Researcher: The target is Salmonella pathogenicity island 2 protein C: MSEEGFMLAVLKGIPLIQDIRAEGNSRSWIMTIDGHPARGEIFSEAFSISLFLNDLESLPKPCLAYVTLLLAAHPDVHDYAIQLTADGGWLNGYYTTSSSSELIAIEIEKHLALTCILKNVIRNHHKLYSGGV
The starting antibody Fv is: VH: DVQLQESGPSLVKPSQTLSLTCSVTGDSSPIPFLSWIRKFPGNRLEYMGYVEFDGNAYYNPSLKSRISITRDTSKNQYYLDLNSVTTEDTATYYCANFFLYYWGQGTLVTVSA VL: DIVLTQSPATLSVTPGNSVSLSCRASQSVRSILHWYQQKSHESPRLLIKFASTLESGIPSRFSGSGSGTDFTLSINSVETEDFGMYFCQQLMNLPYTFGGGTKLEIK

Co-folded model of the target and the binder:
């Protein structure tokens, strides 16, 4: 089974992951994870998942710096990173294909949970910046 | 390891301002966001808000006009001010990190005439 | 605000028996729910992160399950040091909220 075939089989077995489709080549694709926009990319013995945080145009840049500091201070965070693209900000996580599908699903739940928590902080900044008083 | 310690008066009169300090000691690791929580008699817990690294804050809407959460980076201290207190503000006050993994020991504040 | 409803309010148990504590959310919190223990005159102690992840240093007799709106904390073979208050807490939406607690007491 190809690395791409294995990863797709694992992801399709996770109920939270929907609408999986290729993006250009067989090593990149898009999906939703519990309604959140997500992207994936496969490497030799690993893959990454990127969960959408925000539209950069709707967020003051200082907020992303503070969200990055909050992420770095989280005691249970493995190598998560914030990635900025033309499409917006994303929370990237790294997964190894040597893990069981059950363990990968648990880690995706944690990745999604952290994404939601960071979005709360971003949303609070947006309200303060755009609010009035 | 990081330690959080609340300090301030144990008795405050109604209509006054309750002012508490959270001191961060131990591992010296920075706490980029710090939260305040209180526990009322009868074991109800209420999240009060947090302050960010640069002093920007979130306040629970239930406390919005009365609460201020601030910090002094040079002292590694964080402050809670609650204005116009009533006996209903009697509670044990805790500071904690943003994710609520590490809590201080708590300080009981009684609001009584 | 997301309301967390814990049941039962009080749970009496003989040491050695197993118990389950319930937390229900008024709307989905996905898996963004933590469980805490608080003994008399102590600060809350984190037991379970993200519904099911056991905090480092917590005995394996504690476990958590659930997602969405229905969550369970289980204690297998309760020990005398386990008596006290247990709270669930959500980080899905601000303001973060806590359940009303379950008192675990000796039968």
């Amino acid at each position: 089974m190809s690395e791409e075939g294995f990863m797709l089989a694992v992801l399709k077995g996770i109920p939270l992951i929907q609408d999986i489709r290729a993006e250009g080549n067989s090593r990149s694709w898009i999906m939703t994870i519990d309604g959140h926009p997500a992207r994936g990319e496969i490497f030799s013995e690993a893959f990454s998942i990127s969960l959408f945080l925000n539209d950069l145009e709707s967020l003051p840049k200082p907020c992303l710096a503070y969200v990055t500091l909050l992420l770095a201070a989280h005691p249970d965070v493995h190598d998560y990173a914030i990635q900025l693209t033309a499409d917006g900000g994303w929370l990237n996580g790294y997964y190894t294909t040597s893990s069981s599908s059950e363990l990968i699903a648990i880690e995706i739940e944690k990745h999604l949970a952290l994404t939601c928590i960071l979005k709360n902080v971003i949303r609070n900044h947006h309200k303060l910046y755009s609010g009035g008083v | 390891d990081v330690q959080l310690q609340e300090s301030g008066p144990s008795l405050v009169k109604p209509s006054q301002t309750l002012s508490l300090t959270c001191s961060v000691t131990g591992d010296s690791s920075p706490i980029p966001f710090l939260s305040w929580i209180r526990k009322f008699p009868g074991n109800r817990l209420e999240y009060m808000g947090y302050v960010e690294f640069d002093g920007n804050a979130y306040y629970n809407p239930s406390l919005k006009s009365r609460i201020s959460i601030t910090r002094d980076t040079s002292k590694n201290q964080y402050y809670l001010d609650l204005n116009s207190v009533t006996t209903e503000d009697t509670a044990t006050y805790y500071c904690a990190n943003f994710f609520l993994y590490y809590w201080g020991q708590g300080t009981l504040v009684t609001v009584s005439a | 605000d997301i309301v967390l409803t814990q049941s039962p309010a009080t749970l009496s148990v003989t040491p050695g028996n197993s118990v389950s504590l319930s937390c229900r959310a008024s709307q989905s919190v996905r898996s963004i729910l933590h469980w805490y223990q608080q003994k008399s005159h102590e600060s809350p102690r984190l037991l379970i992160k993200f519904a099911s992840t056991l905090e480092s240093g917590i005995p394996s007799r504690f476990s958590g399950s659930g997602s969405g709106t229905d969550f369970t904390l289980s204690i297998n073979s309760v020990e005398t040091e386990d008596f006290g208050m247990y709270f669930c807490q959500q980080l899905m939406n601000l303001p973060y909220t806590f359940g009303g607690g379950t008192k675990l007491e000796i039968k």
Where do they meet?

Modeller: On a mostly helical surface, where target L69, L70, A113, I117 and V121 form a hydrophobic patch bordered by Y66, H74, D76, N120, N124 and H125. Every structure and effect here comes from modelling the interface, not from measurement. Numbering is sequential along each chain, and each step is compared with the reference, the best design so far.

Researcher: What do heavy-chain P30S and light-chain M92Y do?

Modeller: The predicted effect is positive, and this becomes the reference. In CDR-H1, serine grazes target A73, where proline has no steady contact. In CDR-L3, tyrosine keeps methionine's hydrogen bond to target N120, which uses the backbone. Heavy-chain F99 loses its contact with target L114. These changes don't explain the gain or show which swap supplies it.

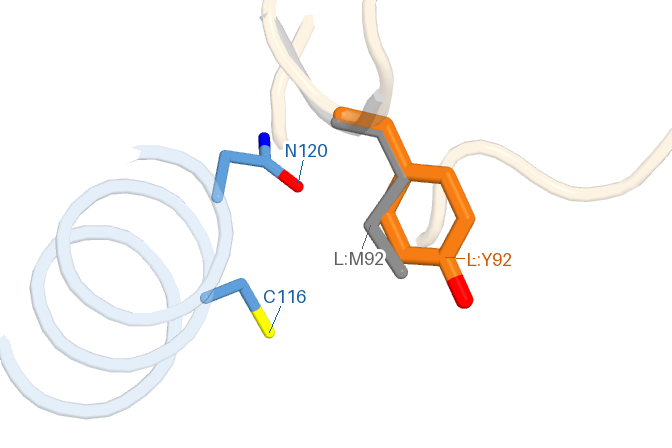
Light-chain M92Y beside target C116 and N120, with the old side chain gray, the new one orange and target residues blue. Here and below, any dashes link polar atoms that lie close in one sampled model; only those that persist from model to model count as bonds in the text.

Researcher: And heavy-chain F99I with Y102L, in CDR-H3?

Modeller: The pair is predicted to be strongly deleterious. In the reference, heavy-chain F99 lies against target L70, H74 and I117, while heavy-chain Y102 only brushes target P75. The variant has no reliable placement, so its contacts are unknown. Isoleucine may fill the space less well than a flat ring, though either swap could be responsible.

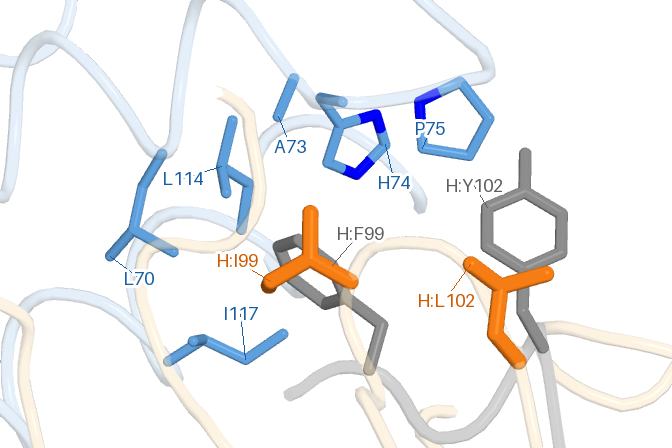
Heavy-chain F99I and Y102L with target L70, H74, P75 and I117.

Researcher: What about heavy-chain F33Y with Y102I?

Modeller: The predicted effect is negative, with no dependable pose. Heavy-chain F33, in CDR-H1, rests on target Y66, L70 and V121. Tyrosine might bury a hydroxyl there without a partner, but the swap at the edge near target P75 could also matter.

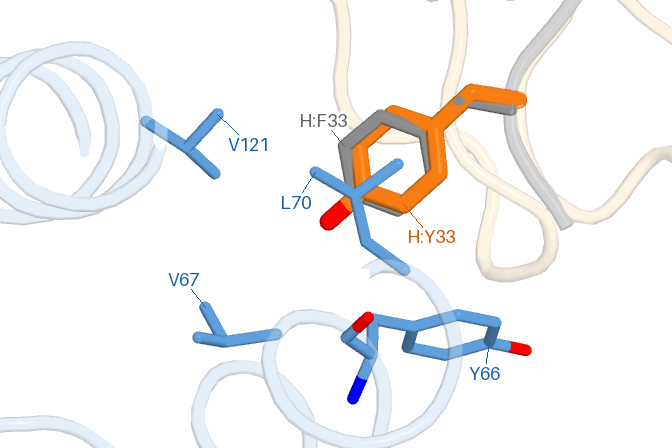
Heavy-chain F33Y near target Y66, L70 and V121.

Researcher: Suppose heavy-chain F33M comes with Y58S?

Modeller: A large negative effect is predicted, and the binding geometry becomes uncertain. Methionine is hydrophobic but lacks the rigid ring that meets target Y66, L70 and V121. Serine removes the CDR-H2 ring lying against target N124. Both plausibly cost packing.

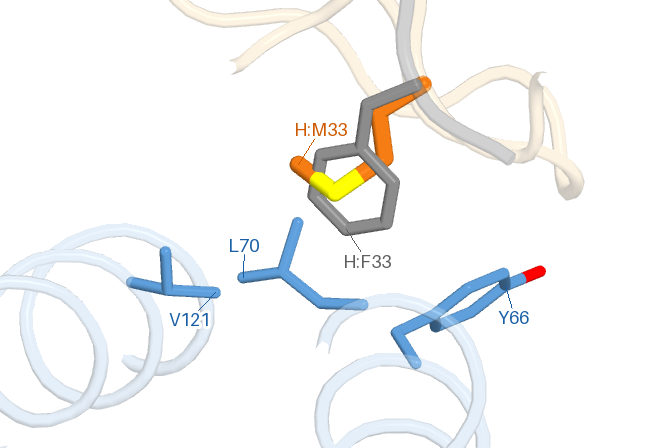
Heavy-chain F33M near target Y66, L70 and V121.

Researcher: How do light-chain F50L and L94F fare?

Modeller: They are predicted to be highly deleterious, leaving the placement unresolved. Light-chain F50, in CDR-L2, covers target A113 and I117, and leucine may cover less. Light-chain L94, in CDR-L3, scarcely reaches target N120, and a ring there might crowd the loop.

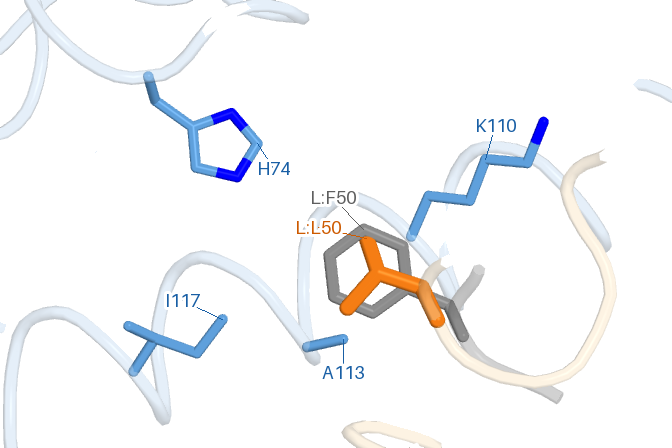
Light-chain F50L facing target A113 and I117.

Researcher: What happens with heavy-chain Y50F and F99N?

Modeller: The predicted effect is strongly negative, without a trustworthy pose. The first swap removes the CDR-H2 hydroxyl that bonds to target N124. The second offers a polar amide to target L70 and I117, probably a poor substitute for a hydrophobic ring.

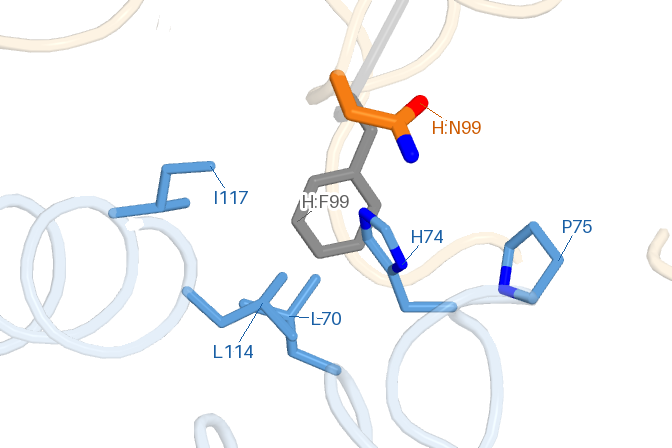
Heavy-chain F99N near target L70, H74 and I117.

Researcher: And heavy-chain S30N, Y50T and E52D together?

Modeller: This combination is predicted to be very deleterious and has no settled pose. In the reference, heavy-chain Y50 bonds to target N124, heavy-chain E52 bonds to and rests on target H125, and heavy-chain S30 skims target A73. Shortening two neighboring CDR-H2 side chains may leave a gap.

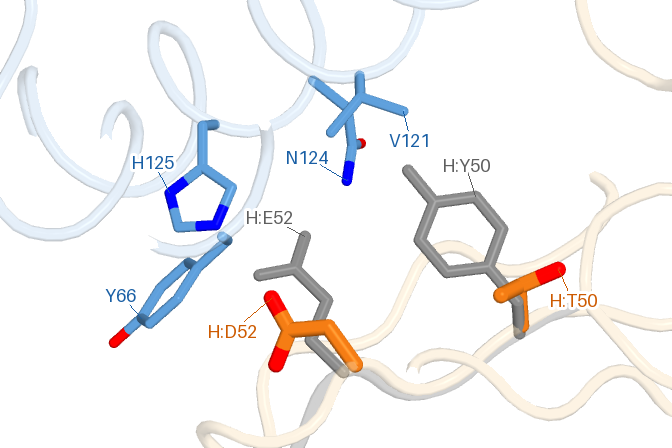
Heavy-chain E52D and Y50T, laid onto the reference pose, near target N124 and H125.

Researcher: What of heavy-chain Y50D and F53L with light-chain Y92D?

Modeller: The predicted effect is sharply negative, and no convincing complex forms. Three rings go at once: heavy-chain Y50 at target N124, heavy-chain F53 against target Y66 and L69, and light-chain Y92, whose backbone bonds to target N120. Lost packing and the cost of burying new charges are both possible causes.

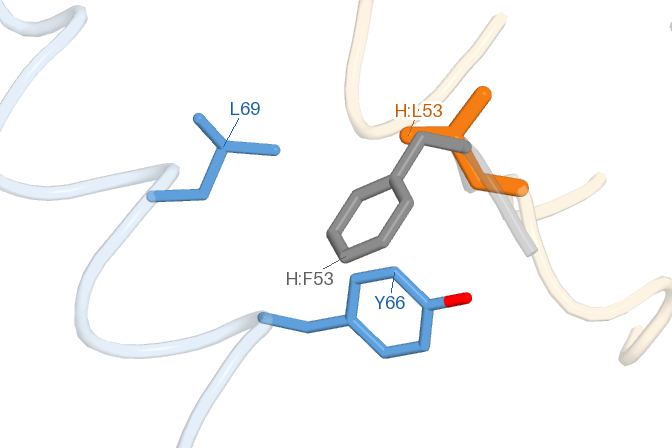
Heavy-chain F53L beside target Y66 and L69.

Researcher: How about heavy-chain Y50F, F99V and Y101G?

Modeller: They are predicted to be severely deleterious, with no clear placement. Besides removing the hydroxyl facing target N124, they shrink CDR-H3. Valine has less reach toward target L70 and I117, and glycine cannot reproduce tyrosine's hydrogen bond to target H74 or its packing on H74 and P75.

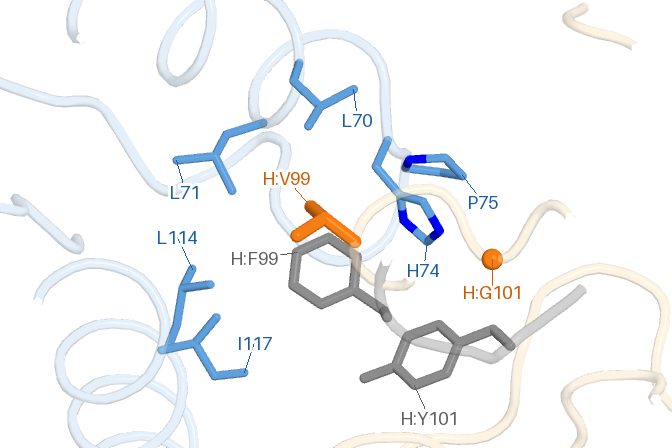
Heavy-chain F99V and Y101G with target L70, H74, P75 and I117.

Researcher: What does light-chain N93D do alone?

Modeller: It is predicted to be beneficial and joins the reference. Asparagine in this CDR-L3 position grazes target N120 and R123. Aspartate grazes only N120, and heavy-chain F99 loses contact with target I117, so the contacts don't explain the gain. Attraction between the new negative charge and target R123 is a reasonable inference, although this structure shows no salt bridge.

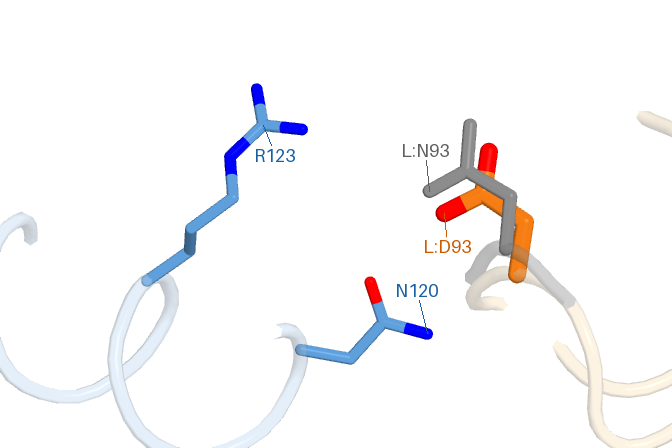
Light-chain N93D near target N120 and R123.

Researcher: And heavy-chain E52L with light-chain R30S and S31T?

Modeller: The predicted effect is positive, so all three carry forward. Leucine gives up the hydrogen bond to target H125 but lies against both H125 and Y66. Heavy-chain Y50 moves its bond from target N124 to H125, and heavy-chain F53 gains target A65, while heavy-chain P32 and F33 lose target L70 and V121, respectively.

In CDR-L1, serine gives up arginine's salt bridge to target D34, and threonine settles against target E109, which the old serine only brushes. That salt bridge appears dispensable, but no single swap can take the credit.

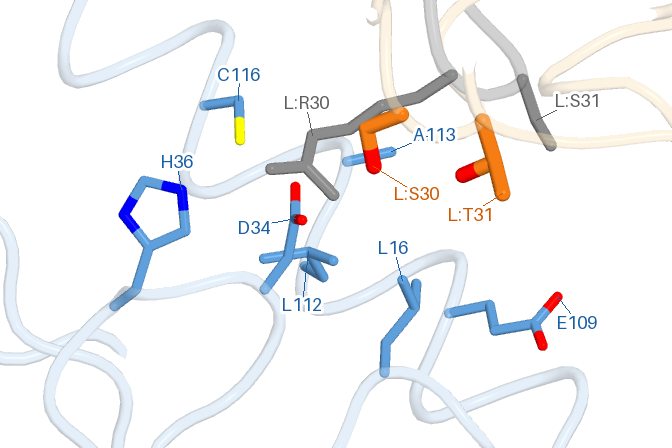
Light-chain R30S and S31T near target D34, E109 and L112.

Researcher: What follows from heavy-chain D54L and F98L?

Modeller: A strongly negative effect is predicted, with no reliable pose. Heavy-chain D54, in CDR-H2, now hydrogen-bonds to target Y66 and Y129, which leucine cannot do. Heavy-chain F98, in CDR-H3, spans target L70, I117 and V121, so shrinking it may loosen the hydrophobic center.

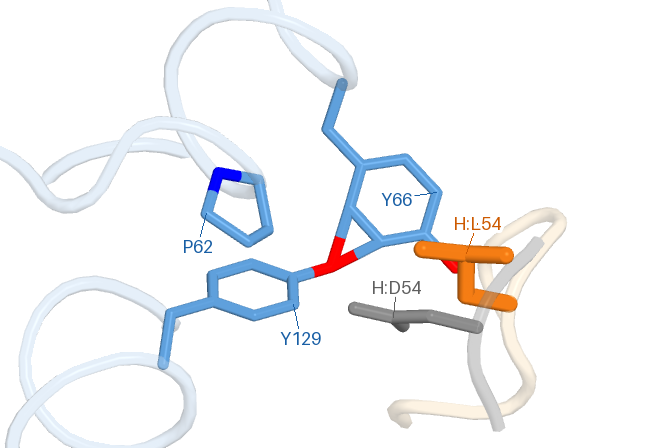
Heavy-chain D54L near target Y66 and Y129.

Researcher: And heavy-chain D54N with light-chain L94V?

Modeller: This pair is predicted to be highly deleterious, and its placement is uncertain. Asparagine could in principle still bond to target Y66 and Y129. Valine may fall short of target N124, where light-chain L94 now rests. The contacts give no clear account of so large a loss.

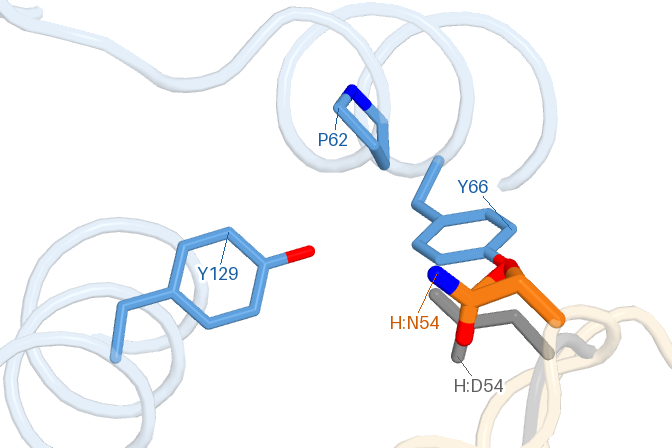
Heavy-chain D54N near target Y66 and Y129.

Researcher: What about heavy-chain L52R and F98I with light-chain L94Y?

Modeller: The predicted effect is strongly negative, without a credible pose. Arginine may be too long for leucine's place between target Y66 and H125. Isoleucine removes the ring over target L70, I117 and V121, and tyrosine adds bulk by target N124. Their shares cannot be separated.

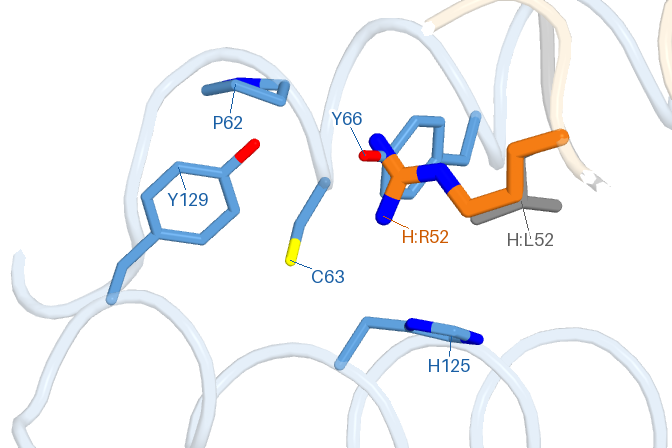
Heavy-chain L52R, laid onto the reference pose, near target Y66 and H125.

Researcher: How do heavy-chain N56L and light-chain D93N turn out?

Modeller: They are predicted to be deleterious. In CDR-H2, leucine touches target Y66, H125, L128 and Y129, but loses asparagine's hydrogen bonds to the two tyrosines. Light-chain D93 forms a salt bridge with target R123 in the current reference, whereas asparagine merely skims target N120. The added packing seems not to repay these polar losses, which fits the earlier gain from light-chain N93D.

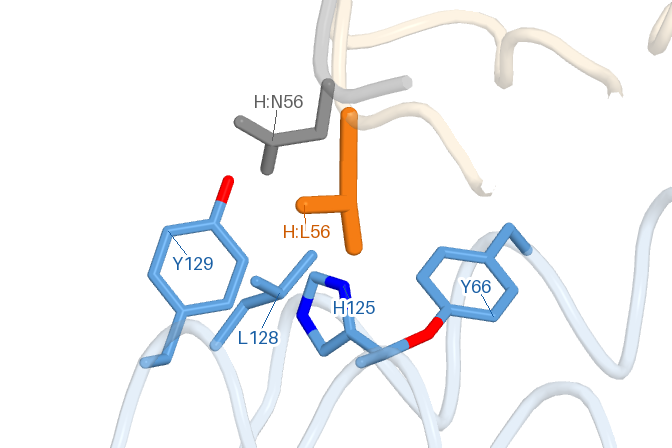
Heavy-chain N56L with target Y66, H125, L128 and Y129.

Researcher: And heavy-chain F53Y with light-chain T53S?

Modeller: This step is predicted to be neutral, and the reference stays. Tyrosine keeps phenylalanine's contacts with target A65, Y66 and L69, suggesting room for a hydroxyl. In CDR-L2, serine hydrogen-bonds to target K110 where threonine leans against it, apparently an even trade.

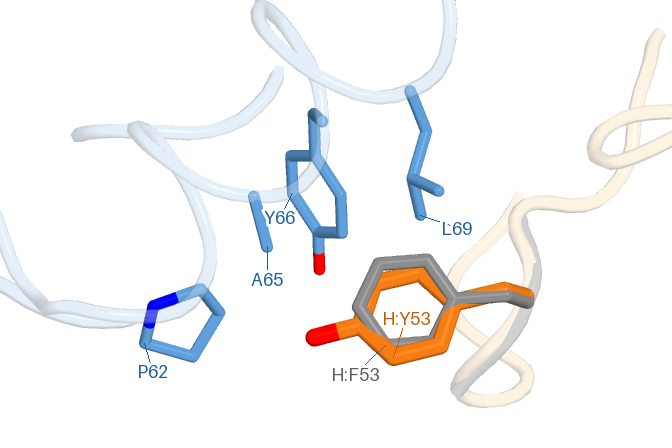
Heavy-chain F53Y against target A65, Y66 and L69.

Researcher: What do heavy-chain L52E and D54G do?

Modeller: The predicted effect is positive, and both enter the reference. Glutamate keeps leucine's packing on target Y66 and H125 and restores the hydrogen bond to H125. Glycine only grazes target Y66, giving up aspartate's bonds to Y66 and Y129, so those are not essential here.

Heavy-chain F33 regains target V121, heavy-chain N56 rests on target Y129, and the heavy-chain A57 backbone bonds to target N124. Heavy-chain Y50 loses target H125, and heavy-chain F53 loses target A65. Glycine may let the loop resettle, or it may help to avoid two nearby acids, but neither swap is isolated.

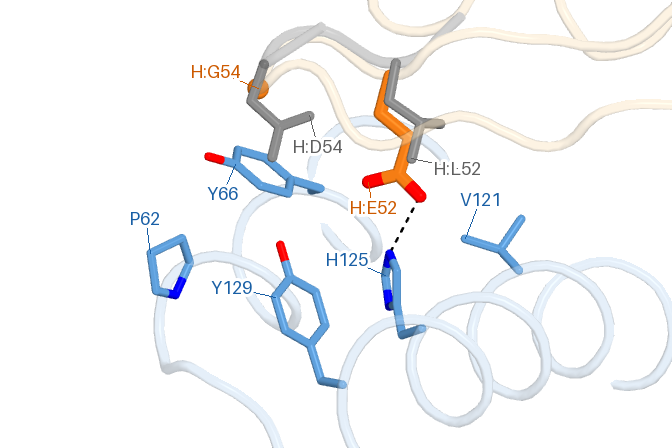
Heavy-chain L52E and D54G near target Y66, H125 and Y129.

Researcher: Which design is best overall?

Modeller: That one, with heavy-chain P30S and D54G and light-chain R30S, S31T, M92Y and N93D. Its interface is modelled confidently, and the predicted effect relative to the start is strongly positive.
Its sequence is: VH: DVQLQESGPSLVKPSQTLSLTCSVTGDSSSIPFLSWIRKFPGNRLEYMGYVEFGGNAYYNPSLKSRISITRDTSKNQYYLDLNSVTTEDTATYYCANFFLYYWGQGTLVTVSA VL: DIVLTQSPATLSVTPGNSVSLSCRASQSVSTILHWYQQKSHESPRLLIKFASTLESGIPSRFSGSGSGTDFTLSINSVETEDFGMYFCQQLYDLPYTFGGGTKLEIK

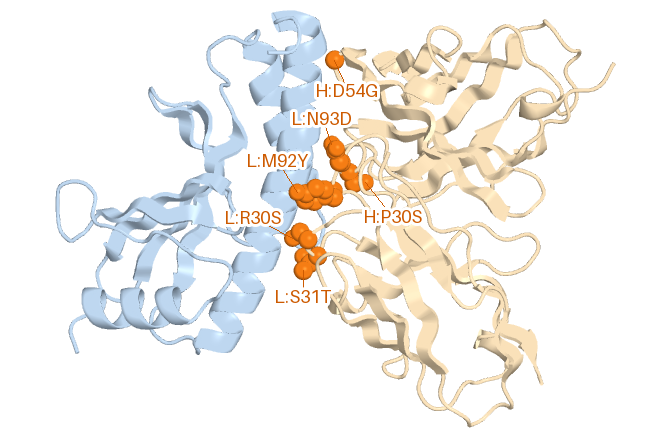
The final complex, with the target pale blue, the binder pale orange and side chains that differ from the start as orange spheres.

Researcher: So what does this target want from a binder?

Modeller: The predictions favor a hydrophobic, largely aromatic center. Heavy-chain F33, F98 and F99 cover target L70 and, between them, I117 and V121. Light-chain I32, F50 and L91 complete the cover around target A113 and I117, while heavy-chain Y101 holds target H74 and P75.

Around that center, they favor matched polar partners: heavy-chain E52 for target H125, heavy-chain N56 for target Y129, light-chain K49 for target D76, and light-chain D93 for target R123, the only swap supported on its own. Target N120 takes hydrogen bonds from light-chain Y96 and the CDR-L3 backbone. Small residues suit heavy-chain 54 and light-chain 30 in this setting, and heavy-chain 53 accepts phenylalanine or tyrosine.

They argue against shrinking the central rings or making them polar, replacing heavy-chain Y50, or removing the charge at light-chain 93. The warnings about the rings and heavy-chain Y50 rest on combined swaps, so they are firmer as a pattern than for any one position.